Reading a Binder Against a Ubiquitin-Like Domain, Mutation by Mutation

How does a small helical protein hold a surface that is partly greasy, partly acidic and partly bare backbone? The target is a ubiquitin-like domain-containing protein from a bacterium, and the stretch used here may be only one domain of it. Its binding site joins strands carrying Leu, Ile, Pro and Val side chains to loops carrying several Asp residues and a run of glycines. The greasy patches call for close packing, the acids for positive charge, and the glycines, which have no side chains, offer mainly their backbone. All the structures and all the gains and losses in binding described here are computed, not measured.

Target sequence: MNQHQHDSQNKMHLTILVDGIPKEEDFVSNLKVEEVIKMLLPPGEKQNWEKYILSDRENKLDTSKSLEDNGVKENDVLSLTQKDGGGGHLDF

Starting binder sequence: MAKKKAKEFTEEELREELRENYNTKEEIEEQYIKVAKRALKAINNASDYLKEMIKNGESEEDIRTYLEAFEVQKDIYIRRLDRLGRLKELFDEQ

A model of the two together, with the target as the first chain:
Amino acid sequence: MNQHQHDSQNKMHLTILVDGIPKEEDFVSNLKVEEVIKMLLPPGEKQNWEKYILSDRENKLDTSKSLEDNGVKENDVLSLTQKDGGGGHLDF
Amino acid sequence: MAKKKAKEFTEEELREELRENYNTKEEIEEQYIKVAKRALKAINNASDYLKEMIKNGESEEDIRTYLEAFEVQKDIYIRRLDRLGRLKELFDEQ
Repeated sequence: MNQHQHDSQNKMHLTILVDGIPKEEDFVSNLKVEEVIKMLLPPGEKQNWEKYILSDRENKLDTSKSLEDNGVKENDVLSLTQKDGGGGHLDF
Repeated sequence: MAKKKAKEFTEEELREELRENYNTKEEIEEQYIKVAKRALKAINNASDYLKEMIKNGESEEDIRTYLEAFEVQKDIYIRRLDRLGRLKELFDEQ
């Protein structure tokens, strides 16, 4: 497969845990974490993207920054979870 | 490295969340059950996935990486359940 067909975009391969299930995806490295979260959610839940966090082993990722600006590396394993806070209206 | 503990909730923060989000105790209990079911689903999936990794002979490093990632996800669910329990207690105090 030609992975360089769209060379204007640098991609990385990631594994995202959703409810304990690993999902392997390729993402543009300069893609904002907000957009990554939206891509991982089903269509009816995408509008609720703010209710979710993407985390590595130690840190929540900053949703206003890109994957690479958050220090995410090729083949990292990340976790997608709903935020602590019960109703989804408070940011913690 | 020691795991980073989630920030403890102040009573004032909890009371504000309670006021903004829940009109009845039943709403808090329903959310608690929803989160508990999701946590249980995630734990069951992790158990199945770990068994498959072991069956397939995946490396110790890969298994460790998966378990550490899942631990983060598990801790988030547990803290959410703790917070909901605290909200239910505060609701009873009103």

The binder is a 94-residue minibinder that meets the target mainly through its second and third helices. On helix 2, Arg38 forms a salt bridge with target Asp19, Asn45 hydrogen-bonds to the backbone of the same Asp19, and Tyr49 lies against target Pro22. On helix 3, Tyr66 covers target Leu17 and Pro22, while Gln73 hydrogen-bonds to several strand residues. This design is the first template. A mutant that scores above the template replaces it; otherwise the template stays.

The first mutant carries E68D/R80H, both on helix 3. Does shortening one acid and replacing an arginine with histidine matter?
Result: It scores level with the template, which stays. Glu68 forms a salt bridge with target Arg57, and Asp68 loses it, perhaps because Asp is one carbon shorter. Arg80 only grazes target Asp84 and Gly85, and His80 makes no lasting contact. The binder also shifts a little on the target, so the lost salt bridge may be offset elsewhere.

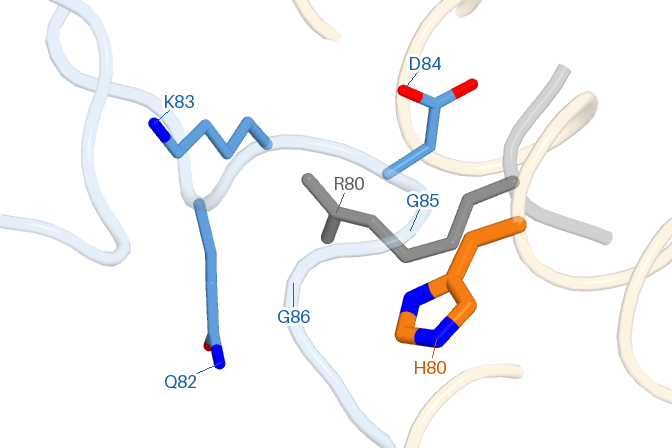
R80H on the binder, with the old side chain in gray, the new one in orange and target residues Gln82 to Gly86 in blue. These views use one predicted model apiece and draw its polar contacts as dashes; the text counts only contacts that most of the models share.

Next comes F9A/R80Y, one mutation in the N-terminal loop and one on helix 3. What does an aromatic ring do at position 80?
Result: This mutant also scores level, and the template is kept. Position 9 touches nothing steadily before or after. Tyr80 gains contact, resting on target Asp84 and Leu90 where Arg80 only brushes the loop. The added packing brings no predicted gain, and the contacts do not say why.

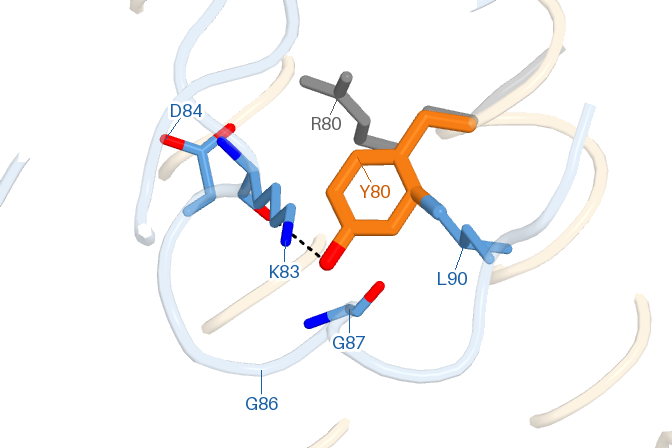
R80Y near target Asp84, Gly86, Gly87 and Leu90, with the old binder laid onto the new pose.

K3I/K4A removes two positive charges from the N-terminal loop. Is that a loss near a target with so many acids?
Result: The mutant scores above the template and becomes the new one. Lys3 has no steady contact and neither does Ile3; Lys4 merely skims target Glu58, and Ala4 does not reach it. Elsewhere, Gln73 trades a hydrogen bond to Ser79 for one to Thr81 and now lies against Ser79, while Ala69 leaves Leu17. These small exchanges do not clearly explain the gain.

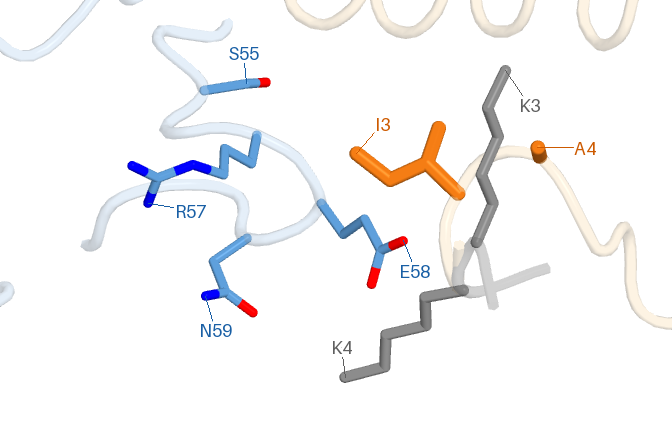
K3I and K4A near target Ser55, Arg57, Glu58 and Asn59, with the old binder laid onto the new pose.

A42V/Q73L places two greasier side chains in the helices, at 42 on helix 2 and 73 on helix 3. Does this strand surface reward them?
Result: The mutant scores below the template, which remains. Val42 still packs against target Asp19, as Ala42 does. Gln73, however, hydrogen-bonds to Thr81 and to the backbone of Leu17, Asp19, Gly20 and Leu80, whereas Leu73 keeps only its packing on Leu17. A likely reason is that leucine's side chain cannot hydrogen-bond, though the two mutations are not separated.

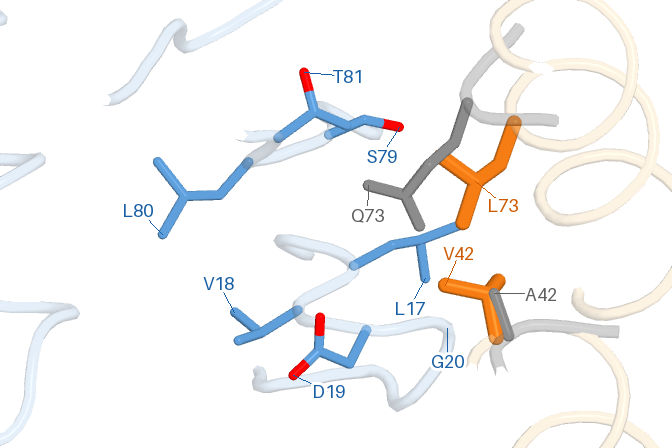
Q73L and A42V beside target Leu17, Asp19, Gly20, Ser79 and Thr81.

In A42R/Y49F, helix 2 receives a long, charged side chain at 42 and loses a hydroxyl at 49. Would an arginine beside an acid help?
Result: It scores far below the template, which is retained. Ala42 sits against target Asp19 and Tyr49 against Pro22; for the mutant, the model offers no trustworthy placement, so its new contacts cannot be read. Arginine's charge suits Asp19, but its bulk may not fit where alanine packs. Y49F could also contribute.

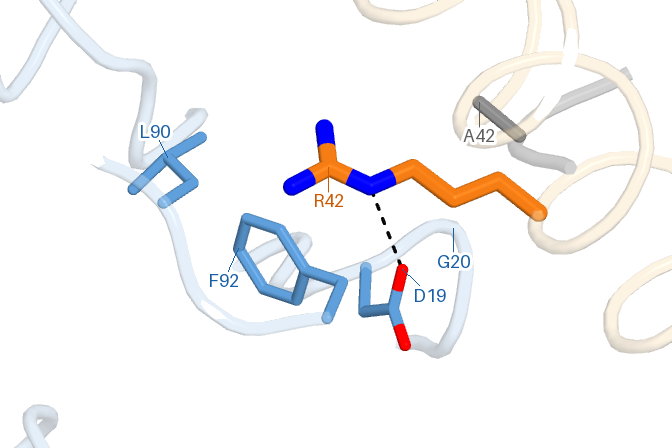
A42R near target Asp19, Gly20, Leu90 and Phe92.

R38Y/N45R exchanges side chains at two helix 2 positions. Can a tyrosine stand in for one arginine while another arginine appears nearby?
Result: The score falls far below the template, and neither mutation is carried forward. In the template, Arg38 packs on target Asp19 and hydrogen-bonds to the backbone of Gly88 and Leu90, while Asn45 hydrogen-bonds to the backbone of Asp19 and rests on Gly20 and Ile21. The mutant has no dependable predicted pose. Losing the positive charge of Arg38 beside an acid is one plausible cause, but N45R may matter as much.

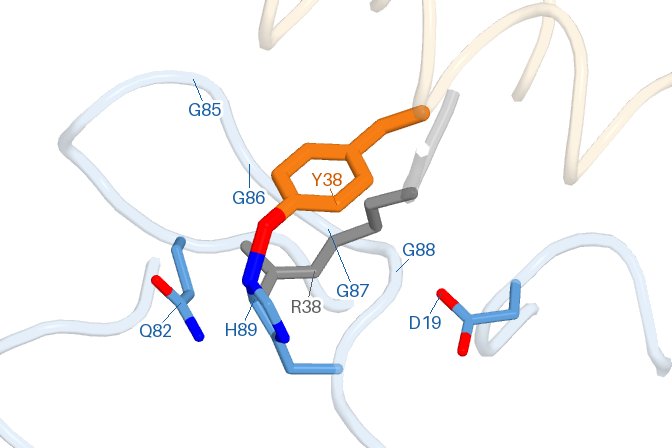
R38Y near target Asp19, Gln82 and the glycine-rich loop from Gly85 to His89.

E17Y/A46Y adds two tyrosines, one on helix 1 and one on helix 2. Do two more aromatic rings strengthen the grip?
Result: The mutant scores below the template, which stays in place. Yet Tyr17 gains a hydrogen bond to the backbone of target Gly87 and packs on Leu90, where Glu17 has no steady contact. Tyr46 only skirts Gly20, just as Ala46 does. The listed contacts, richer than before, do not explain the loss.

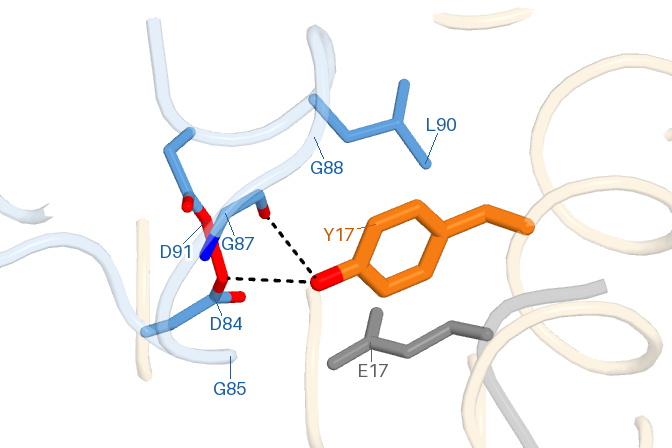
E17Y near target Asp84, Gly87, Gly88, Leu90 and Asp91.

A42G/Y66Q trims helix 2 at 42 and replaces an aromatic residue on helix 3 with a polar one. How much rides on the ring?
Result: This mutant scores far below the template, so both positions keep their residues. Tyr66 lies on target Leu17 and hydrogen-bonds to the backbone of Gly20, and Ala42 touches Asp19. No reliable pose emerges for the mutant. Glutamine can still hydrogen-bond but has no ring to cover Leu17, a likely part of the loss; the share due to A42G is unknown.

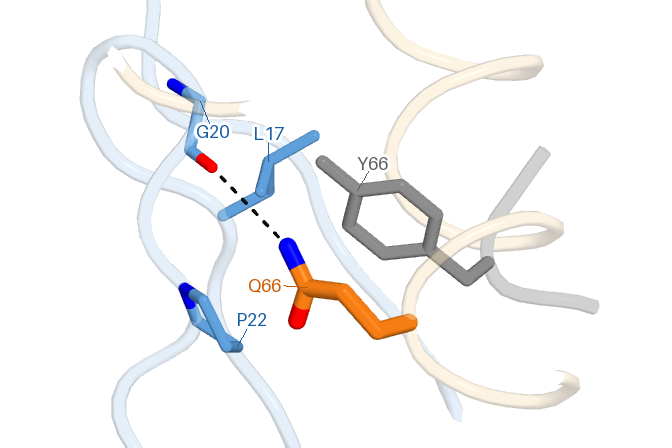
Y66Q near target Leu17, Gly20 and Pro22.

M1I/N45D/F70V/R83Y spreads four mutations over the N-terminus, helix 2 and helix 3. Asn and Asp are nearly the same shape, so is N45D a mild change?
Result: The mutant scores below the template, and none of the four is kept. Asn45 hydrogen-bonds to the backbone of target Asp19, and Phe70 packs on Gly20; Met1 and Arg83 have no steady contact. The mutant's pose is too uncertain to read. Asp45 would set a negative charge close to Asp19, which may repel it, but F70V also shrinks a contact residue.

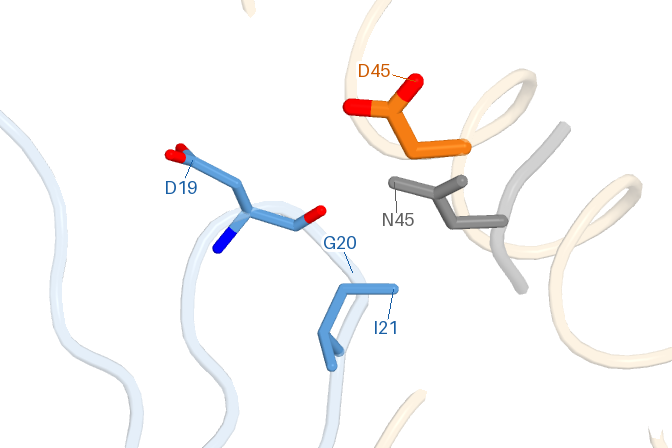
N45D near target Asp19, Gly20 and Ile21.

F9Q/N21K changes the N-terminal loop and helix 1. Does a new lysine facing the acidic loop pay off?
Result: It scores level with the template, which does not change. Position 9 again has no steady contact with either residue. Lys21 forms a salt bridge with target Asp84, where Asn21 touches nothing steadily. The pairing of opposite charges is sound, but its benefit may be cancelled by the cost of stripping water from both partners.

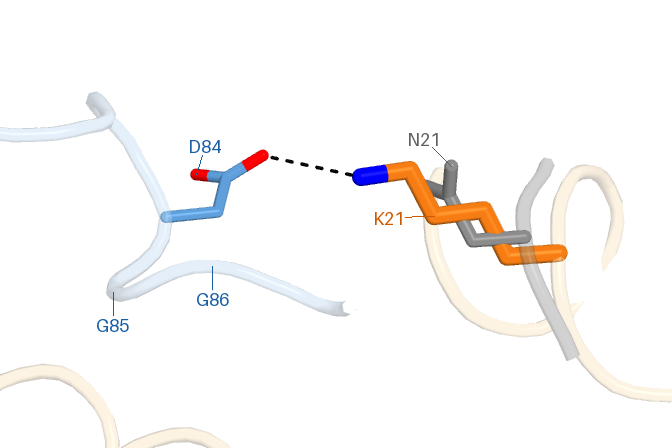
N21K near target Asp84, Gly85 and Gly86.

E17Q/Y66G/F70M/R80V alters helix 1 once and helix 3 three times. Can helix 3 absorb so much change?
Result: The mutant scores far below the template, and all four mutations are dropped. Tyr66 covers target Leu17 and hydrogen-bonds to the Gly20 backbone, Phe70 rests on Gly20, and Arg80 lies against Asp84; Glu17 has no steady contact. The model finds no convincing pose. Glycine has no side chain to replace the tyrosine's contacts, which probably hurts, but the four effects cannot be pulled apart.

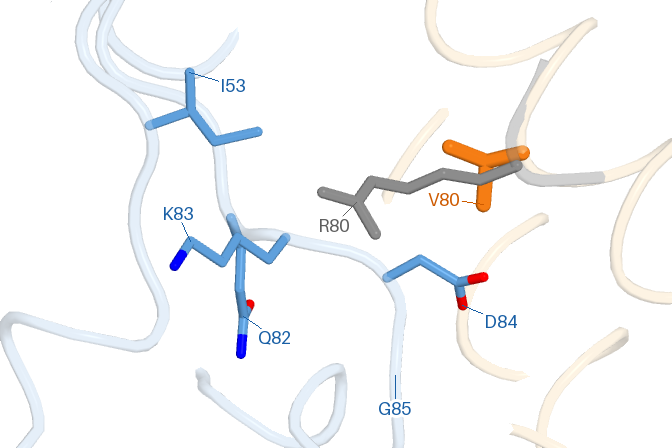
R80V near target Ile53, Gln82, Lys83, Asp84 and Gly85, with the variant laid onto the earlier design's pose.

K5N/A6F/Q31D/Q73H touches the N-terminal loop twice, helix 2 once and helix 3 once. Can histidine do glutamine's work at 73?
Result: The mutant scores above the template and takes its place. Phe6 now packs on target Glu58 and Phe92, where Ala6 touches nothing; Asn5 grazes Glu58, and Asp31 rests on Gly85. His73 keeps its packing on Leu17 and Ser79 and hydrogen-bonds to Ser79 and the Gly20 backbone, fewer bonds than Gln73 makes. After a shift in pose, Arg38 pairs with Asp84 and Lys41 with Asp19. The aromatic contact between Phe6 and Phe92 may help, but no single mutation can be credited.

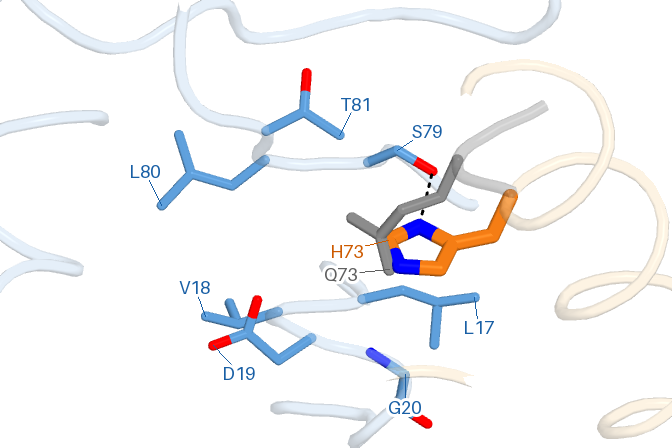
Q73H near target Leu17, Asp19, Gly20, Ser79 and Thr81.

F9H/K41R alters the N-terminal loop and helix 2. Lysine and arginine are both positive, so are they interchangeable at 41?
Result: The score drops below the template, which holds. His9, like Phe9, has no steady contact. Arg41 keeps the salt bridge with target Asp19 but loses lysine's packing on it, and Arg38 loses its salt bridge with Asp84. That lost charge pair may account for the drop, though F9H is not ruled out.

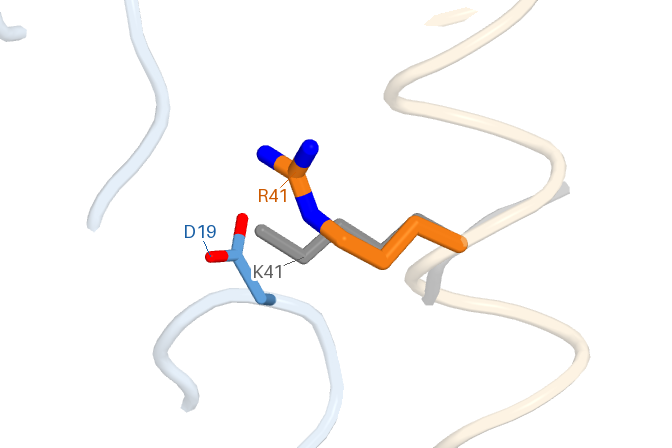
K41R beside target Asp19.

Y49A/V72Q cuts a ring from helix 2 and puts a polar group on helix 3. What do these two packing residues contribute?
Result: Far below the template is where this mutant scores, and the template stands. Tyr49 packs on target Pro22, and Val72 on the side of Arg57. The mutant has no pose worth trusting. Alanine is too small to replace tyrosine's contact with Pro22, a probable cause, while the part played by V72Q stays open.

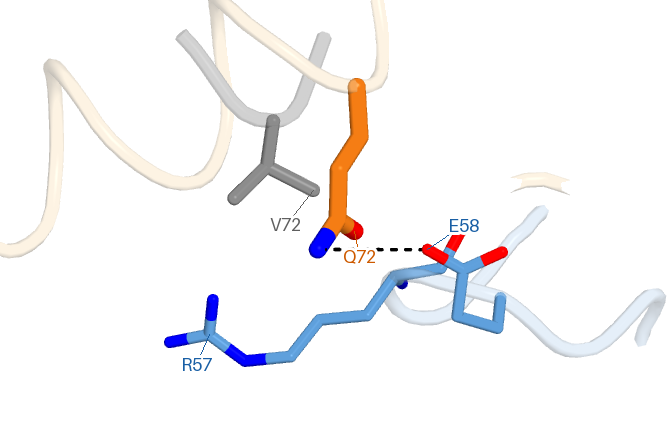
V72Q near target Arg57 and Glu58.

Y32F/A42V makes two small changes on helix 2. Valine at 42 has already appeared beside Q73L; how does it fare with a different partner?
Result: The mutant scores above the template and becomes the new one. Val42 packs on target Asp19 as Ala42 does, and position 32 has no steady contact either way. Elsewhere, Phe9 and Glu13 now lie against Leu90 and Arg38 against Asp84, while Lys41 gives up its packing on Asp19. The extra packing on Leu90 may contribute, but how the mutations bring it about is unclear.

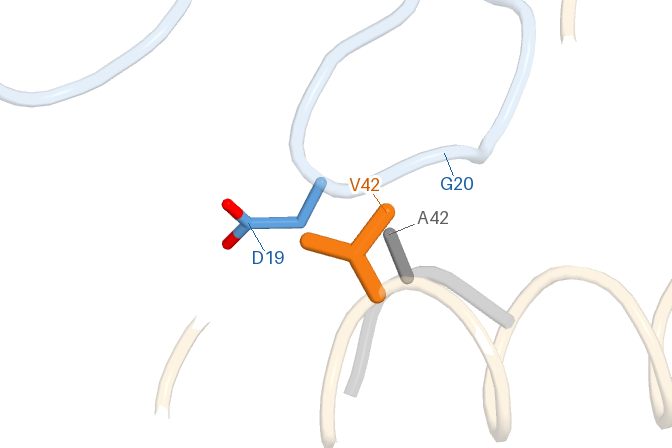
A42V near target Asp19 and Gly20.

V42Y/R80Y puts a tyrosine on helix 2 and another on helix 3. R80Y has already been seen beside F9A; is it as harmless in this template?
Result: This mutant scores far below the template, and neither tyrosine is kept. Val42 packs on target Asp19. Arg80 now hydrogen-bonds to Thr81 and to the backbone of Gln82 and Asp91, far more than it does in the starting design. No firm pose is predicted. Tyrosine lacks arginine's charge and probably cannot replace all those bonds, but the bulk of Tyr42 may be equally to blame.

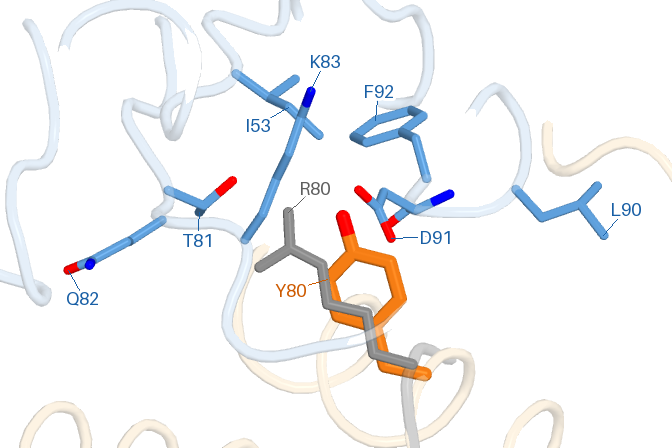
R80Y near target Thr81, Gln82, Leu90, Asp91 and Phe92, with the variant laid onto the earlier design's pose.

The best design overall is therefore the Y32F/A42V mutant, which also carries K3I/K4A and K5N/A6F/Q31D/Q73H. It scores far above the starting design, and its predicted interface is confident.

Final binder sequence: MAIANFKEFTEEELREELRENYNTKEEIEEDFIKVAKRALKVINNASDYLKEMIKNGESEEDIRTYLEAFEVHKDIYIRRLDRLGRLKELFDEQ

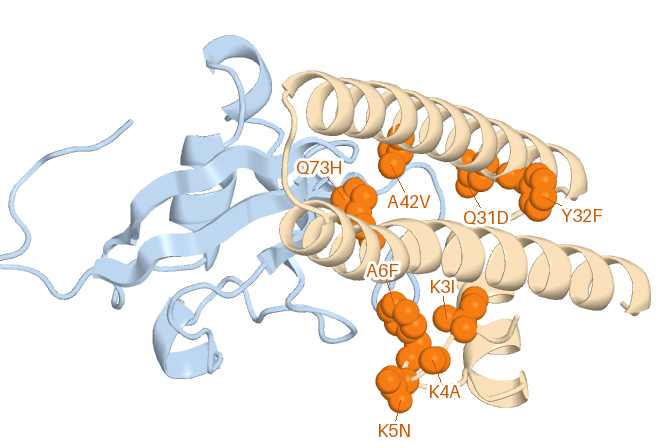
The whole final complex, with the target in pale blue, the binder in pale orange and the side chains that differ from the start as orange spheres.

What does this target want from a binder? The predictions favor positive charge near its acids: Arg38 facing Asp84, Lys41 facing Asp19, and Arg83 facing Asp91. Swapping Lys41 for arginine keeps the charge, yet that mutant scores lower, so charge alone may not be enough. Near Asp19, position 42 seems to want a small side chain. Alanine and valine both appear in templates, while glycine, arginine and tyrosine occur only in mutants that fall far below, always with a partner mutation.

The greasy strand surface favors tyrosine at 66 and 49, over Leu17, Ile21 and Pro22; every replacement tried there belongs to a mutant that scores far below. Position 45 favors asparagine, which reaches the Asp19 backbone, and position 73 a polar side chain such as glutamine or histidine, rather than leucine. An aromatic residue at position 6, near Phe92, appears in a successful combination, though its own share is unknown.

What is best avoided is bulk at 42, negative charge at 45, and the loss of rings at 49 and 66. Arg80 deserves care too: it is replaceable at little cost while it only grazes the target, but probably not once it is well bonded. New contacts are no guarantee either, since N21K gains a salt bridge without a better score and E17Y gains contacts in a mutant that scores lower. These lessons remain tentative wherever mutations came together, and only experiment can show whether any of these designs binds.